Interviewer: What surface does this minibinder cover?

Designer: A largely helical patch, with adjoining loops, on a DUF982 domain-containing protein from the Rhizobium/Agrobacterium group. Every structure and outcome here is a computed view of the interface, not a laboratory measurement.

Interviewer: The target sequence is: MSVVVTTSASWRAPVLIRIGFGSSEAVRSPSEALDYLVERWPREVGDHHKIALHKCLVATTGAIPVEVAREAFISAAIEAYVLA

The 84-residue starting binder is: MKKKKKKKEEEEEEEKFNRKVLKLLLKILIEFLGKYLKGKKMSKKELKKAVKKEFEEERKKFGGKSFSSLIDELIDLVIDDLAN

Predicted starting complex, target first:
């Protein structure tokens, strides 16, 4: 059985990241995370970056819980040294 | 050092190209996933092939290298995880 879920579903708690020298930024959903992973990520795709792209994209389709994508995004942020 | 400076410039250009490639991939994946989820009759295998074909056609417009095995793997992982 498939479940239809909106692509705008948000995480219960944001993930705080800091890219470069600016203030920290709150990332609140898999869709927002994809924007950072593609547009603003500081390094080439690493193992956790790939996993985050994968899980965040699948979460936007509703096929996995958004909180699974949150954990993958945190791991990518640690890998890239951007977790605040 | 001349070689070290030129290598840094090549790395920056490669990062911009990689971002462009990832943006293209996500645009194509989101488009095809949307059609698939609306009930278009297509197998996961056919969806993978269609996404990869469209990505390669659009990537060639940039010139340069073919896409990496990373892009192929990401397409497979995302589509395999879709509810069916």
């Amino acid at each position: 059985m498939s479940v239809v879920v909106t692509t705008s579903a948000s995480w219960r708690a944001p993930v705080l990241i800091r890219i470069g020298f600016g203030s920290s930024e709150a990332v609140r959903s898999p869709s927002e995370a994809l924007d950072y992973l593609v547009e603003r990520w500081p390094r080439e795709v690493g193992d956790h970056h790939k996993i985050a792209l994968h899980k965040c994209l699948v979460a936007t389709t509703g096929a996995i819980p958004v909180e699974v994508a949150r954990e993958a995004f945190i791991s990518a942020a640690i890998e890239a040294y951007v977790l605040a | 050092m001349k070689k070290k400076k030129k290598k840094k410039e090549e790395e920056e250009e490669e990062e911009k190209f990689n971002r462009k490639v990832l943006k293209l991939l996500l645009k194509i994946l989101i488009e095809f996933l949307g059609k698939y989820l609306k009930g278009k009759k297509m197998s996961k295998k056919e969806l993978k092939k269609a996404v990869k074909k469209e990505f390669e056609e659009e990537r060639k417009k940039f010139g340069g290298k073919s896409f990496s095995s990373l892009i192929d793997e990401l397409i497979d992982l995302v589509i395999d995880d879709l509810a069916n």

Its helices 1 and 3 face the target. Binder R19 hydrogen-bonds to the backbone of target E39 and W41, while binder L77 meets target H54 through packing and a backbone hydrogen bond. What do R19M and L77E do?

Designer: Predicted binding is reduced. M19 rests against target V38, while E77 keeps the H54 contacts and adds a salt bridge to target K50. Methionine cannot supply arginine's side-chain hydrogen bonds, which may outweigh that gain. The start remains the running best.

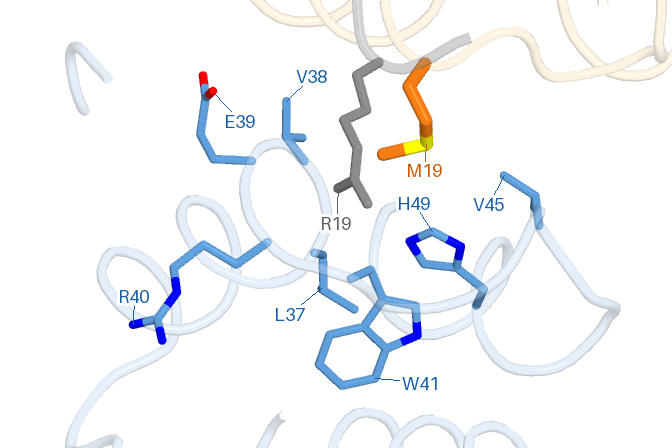
R19M near target V38, E39 and W41, with the old side chain gray, the new one orange and target residues blue. Throughout, dashed lines are the polar contacts of just the one model drawn; a bond that most other predictions lack is treated as absent in the text.

Interviewer: Binder L33 lies against target L57, and L77 against target H54. How about L33Y with L77I?

Designer: That is a far poorer predicted binder, with no reliable placement on the target. Tyrosine's bulk or isoleucine's branching near the backbone could spoil the fit.

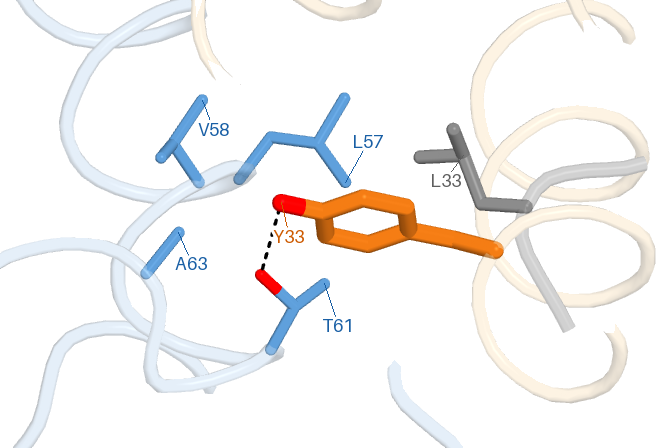
L33Y beside target L57, V58 and T61.

Interviewer: E14D changes a binder residue with no steady partner, and R19Y replaces the arginine that bonds to the target backbone. What follows?

Designer: Predicted binding is much weaker, and the new contacts are uncertain. Tyrosine may, like methionine, be unable to reproduce arginine's hydrogen bonding, though E14D could contribute.

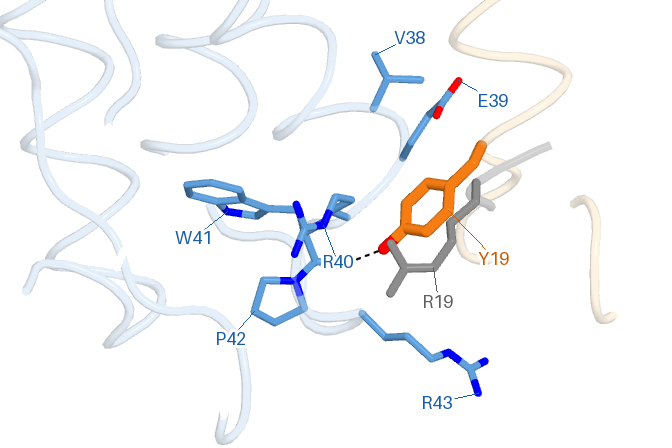
R19Y with target E39, W41 and P42.

Interviewer: And L77T with D81M? Both original residues contact target H54, and D81 also forms a salt bridge with target K55 and touches V58.

Designer: The modelled interface deteriorates sharply, leaving no dependable arrangement. Methionine lacks the charge that pairs with K55, and threonine suits helices less well than leucine, so either could be responsible.

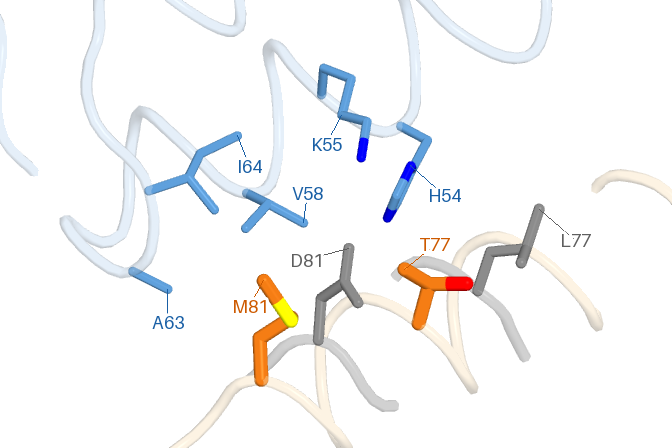
D81M and L77T alongside target H54, K55 and V58.

Interviewer: Binder L22 only grazes target V38, H49 and L53. Suppose L22Y accompanies L77N, at the position facing target H54.

Designer: The pair is predicted to destabilize the complex greatly. Y22 reaches L53 and N77 retains the H54 contacts, but binder L70 loses its packing against target K50. The ring may nudge its neighbors, or polar asparagine may cover the histidine less well.

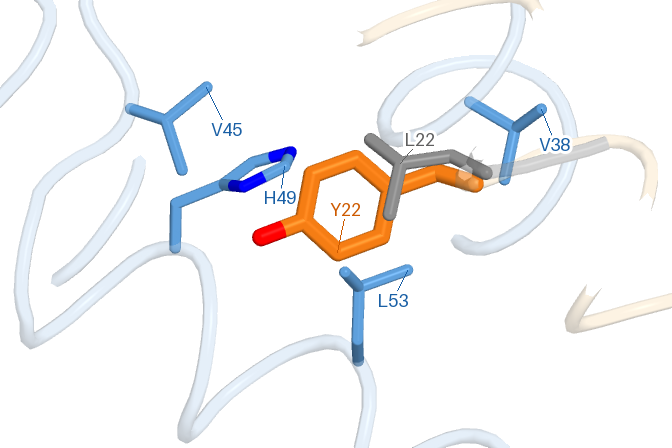
L22Y among target V38, H49 and L53.

Interviewer: What about E15H and E73L? Binder E15 brushes target P42, and E73 makes a salt bridge with target K50.

Designer: Predicted binding is greatly reduced, and the mutant has no trustworthy pose. Losing the negative charge opposite K50 is a plausible cause, although the histidine's effect cannot be separated out.

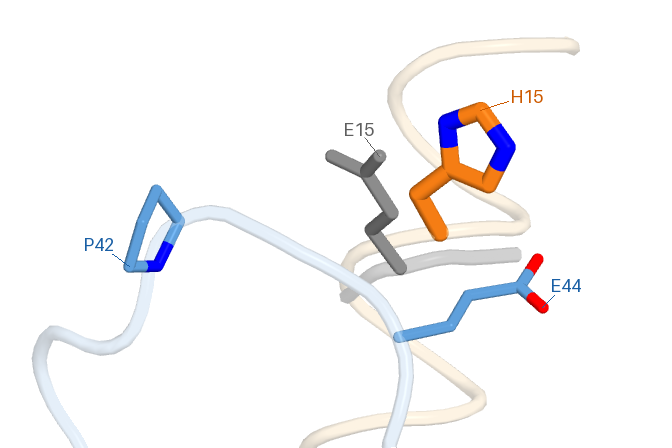
E15H, laid onto the earlier design's pose, near target P42 and E44.

Interviewer: Binder L74 covers target L53 and H54, while V78 covers target H54, L57 and V58. How do L74Y and V78Q fare?

Designer: They give a much poorer predicted binder whose position is unresolved. This largely nonpolar stretch of target helix probably suits compact hydrocarbon side chains better than larger, more polar ones.

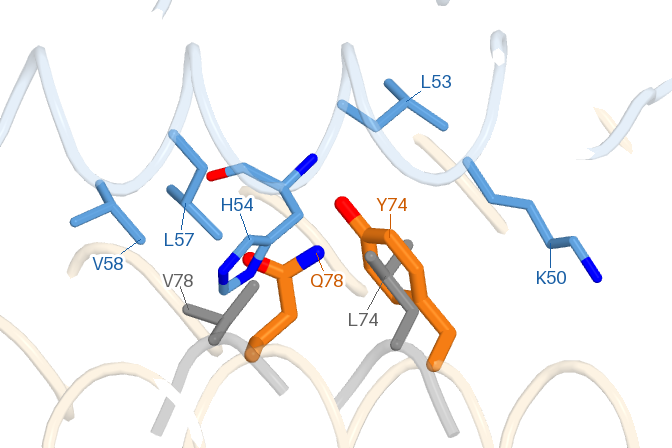
V78Q and L74Y facing target L53, H54, L57 and V58.

Interviewer: Now R19Y comes with L29Y. Binder R19 bonds to the backbone of target E39 and W41, and L29 touches target L57.

Designer: Predicted binding is far weaker, with no contacts reliable enough to describe. This again fits a need for arginine's hydrogen bonds, but Y29 might also crowd L57.

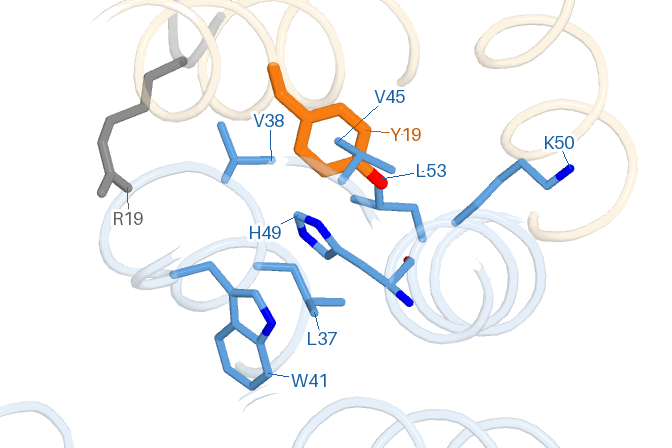
R19Y, laid onto the earlier design's pose, near target V38, W41 and H49.

Interviewer: What happens with L22I and L26F? Binder L22 skims target V38, H49 and L53, and L26 leans on target L57.

Designer: The modelled interface deteriorates badly, and no clear pose emerges. Both positions stay hydrophobic, so shape is the likelier problem, whether the altered branching or the bulky ring.

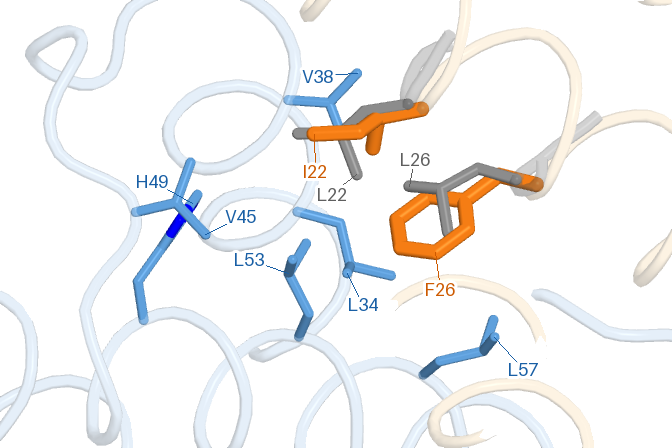
L26F and L22I near target V38, L53 and L57.

Interviewer: Binder N18 has no steady partner, and L70 sits against target V45 and K50. What do N18F and L70Y do?

Designer: Predicted binding is improved, and this mutant becomes the running best. F18 now covers V45, while Y70 lies against K50. The rings plausibly bury more nonpolar surface, including lysine's hydrocarbon stem, but neither earns the credit alone.

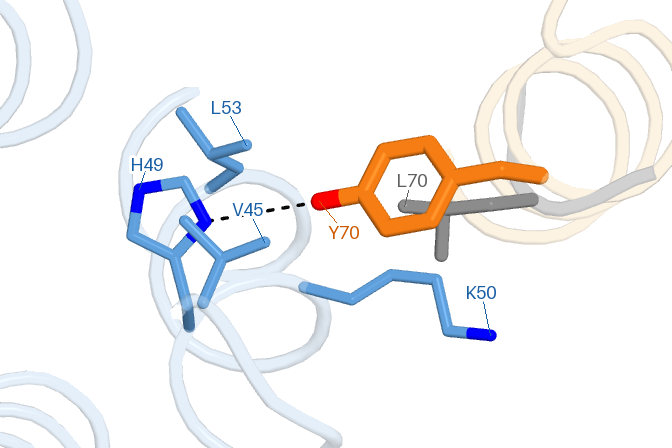
L70Y beside target V45, H49 and K50.

Interviewer: In that design, binder E14 forms a salt bridge with target R43, and L77 still meets target H54. What about E14V with L77I?

Designer: Together they are predicted to destabilize the complex substantially. V14 has no steady contact, while I77 keeps H54 and adds target K50. Binder I30 gains target L57, but V78 loses target V58. The missing salt bridge or shifted packing on helix 3 could explain it.

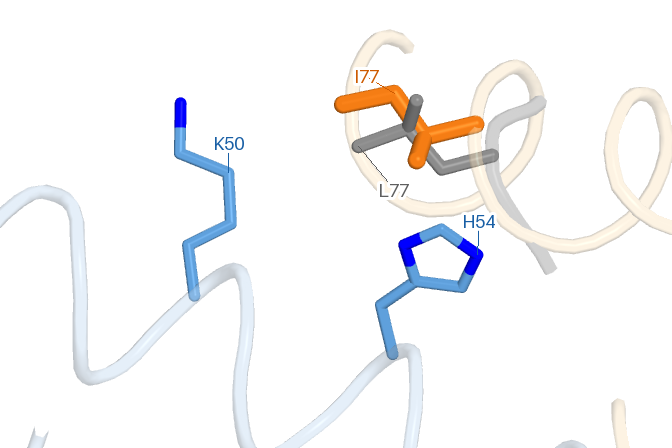
L77I with target K50 and H54.

Interviewer: In the running best, binder K23 touches target V38 and E39, forming a salt bridge with the latter, and L26 contacts target M1 and V38. How do K23R and L26I compare?

Designer: Predicted binding is stronger, so both join the running best. R23 keeps the E39 salt bridge without lysine's packing, and I26 settles against target V3. Arginine's broad charged group may pair better with glutamate, or isoleucine may better fit the target's N-terminal loop.

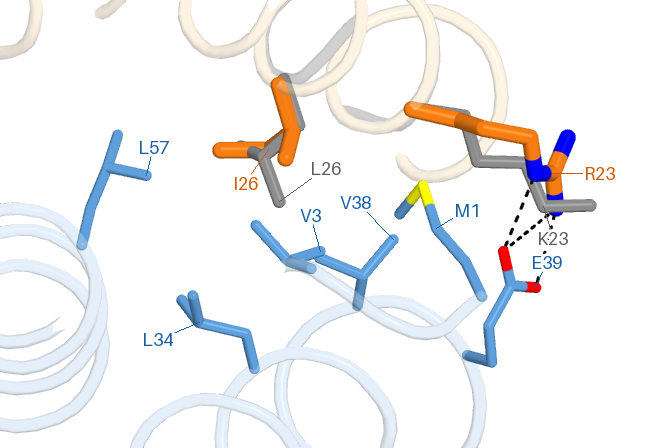
L26I and K23R near target M1, V3, V38 and E39.

Interviewer: From there, consider L74V and V78S. Binder L74 contacts target L53 and H54, and V78 spans target H54, L57 and V58.

Designer: This is a poorer predicted binder. V74 touches target K50 instead, and S78 only brushes H54 and V58. Despite gains elsewhere, including a hydrogen bond from binder Y70 to target H49, binder L22 loses L53 and L77 loses its backbone bond to H54. The smaller side chains probably leave the target helix poorly covered.

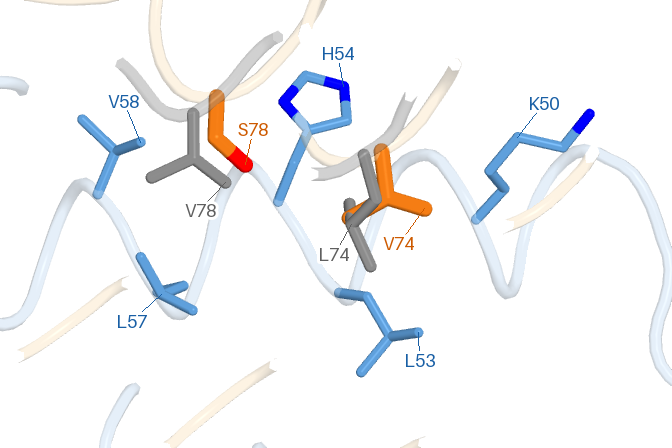
L74V and V78S opposite target K50, L53, H54 and V58.

Interviewer: What if V78F, at that same site over target H54, L57 and V58, accompanies G34K? Binder G34 is only just in reach of target V5.

Designer: Predicted binding is sharply reduced. F78 keeps valine's partners, and K34 grazes target V4. Binder Y70 and L74 gain contacts, but I26, L37 and L74 lose target V3, T61 and H54, respectively. The added bulk may shift the binder across the surface.

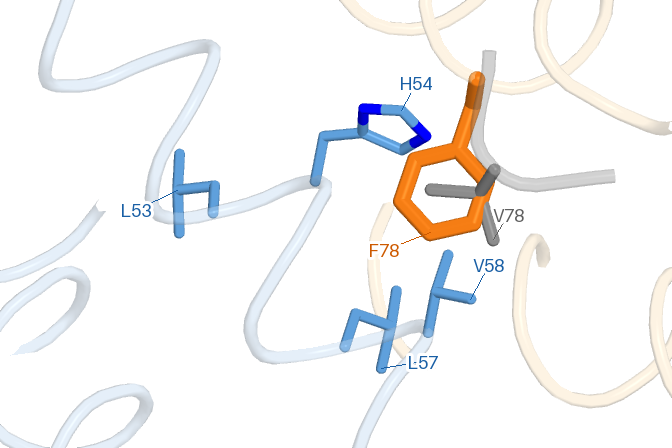
V78F against target H54, L57 and V58.

Interviewer: And L74V with I79V? Binder L74 rests on target L53 and H54, whereas I79 has no steady target contact.

Designer: The modelled interface deteriorates markedly. V74 again switches to target K50, and V79 remains unengaged. Binder Y70 gains contacts, but L22, I26 and D81 lose target L53, V3 and V58, respectively. Valine seems too short to reach L53, and I79V might disturb the binder's own packing.

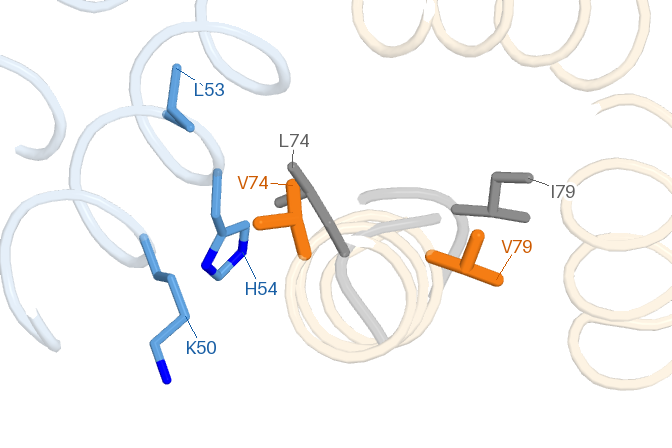
L74V and I79V with target K50, L53 and H54.

Interviewer: How about E14D with V78S? Binder E14 has no steady partner in the running best, while V78 sits on target H54, L57 and V58.

Designer: Predicted binding is much weaker. D14 finds no partner, and S78 scarcely reaches valine's old neighbors, although binder L33 and D81 gain packing with target T61 and K55, respectively. Lost nonpolar coverage is a likely cost. The contacts don't explain why this fares worse than V78S with L74V.

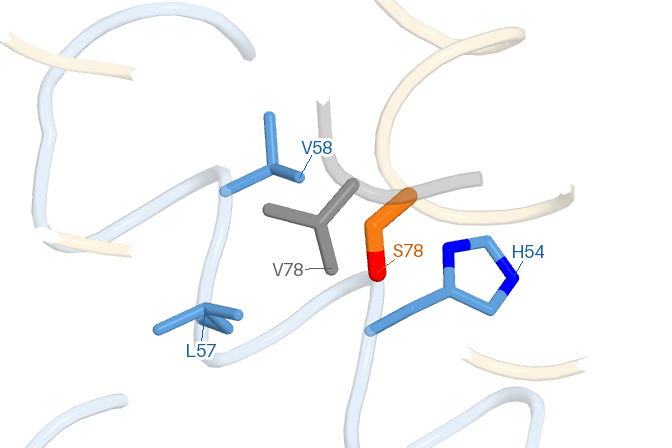
V78S beside target H54, L57 and V58.

Interviewer: Binder I30 nestles against target V3 and V5, and G34 lightly touches V5. What do I30L and G34F do?

Designer: They are predicted to destabilize the complex. L30 contacts target L57 instead, F34 finds no steady partner, and binder I26 loses V3. Releasing the target's N-terminal loop may outweigh a new salt bridge from binder E15 to target R43 and packing between binder L33 and target T61.

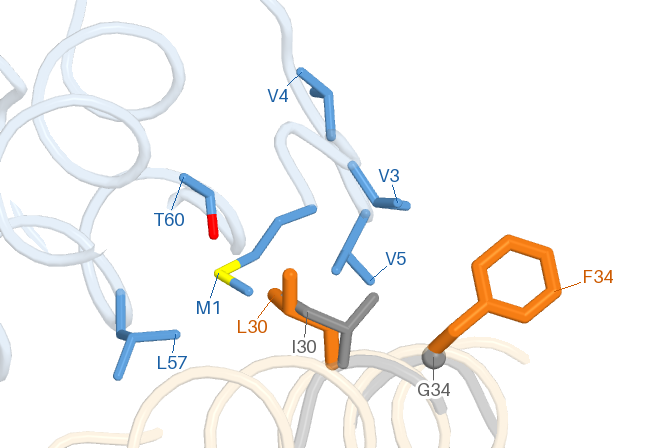
I30L and G34F near target V3, V5 and L57.

Interviewer: Which design is best overall?

Designer: The one carrying N18F, K23R, L26I and L70Y. It is a far better predicted binder than the start, with a confidently modelled interface.

Its sequence is: MKKKKKKKEEEEEEEKFFRKVLRLLIKILIEFLGKYLKGKKMSKKELKKAVKKEFEEERKKFGGKSFSSYIDELIDLVIDDLAN

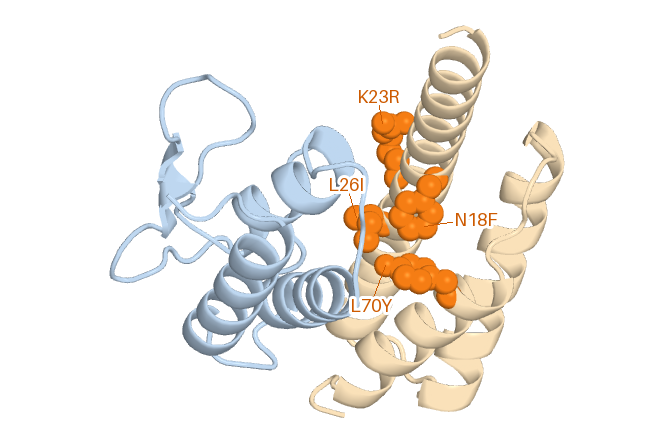
The whole final complex, with the target pale blue, the binder pale orange and side chains that differ from the start as orange spheres.

Interviewer: So what does this target want from a binder?

Designer: The predictions favor a closely fitted aliphatic center. Binder L74, L77 and V78 cover the target helix around L53, H54, L57 and V58, supported by binder L22 and L29, with binder L37 and L82 at target T61. Isoleucines at binder positions 26 and 30 engage the target's N-terminal loop, and the aromatic pair F18 and Y70 covers target V45 and K50.

Around that center, they favor complementary polar groups: binder R19 for the backbone of target W41, R23 for target E39, and acidic E11, E73 and D81 for target R43, K50 and K55, respectively.

They disfavor mutants that replace binder R19 or L77, remove those charge pairs, resize L74 or V78, or put aromatic rings at positions 22, 26, 29 or 33. Because every mutation comes paired with another, each single-position preference is an inference. Overall, the predictions favor adding nonpolar coverage at the edges while preserving the central fit and the polar bonds around it.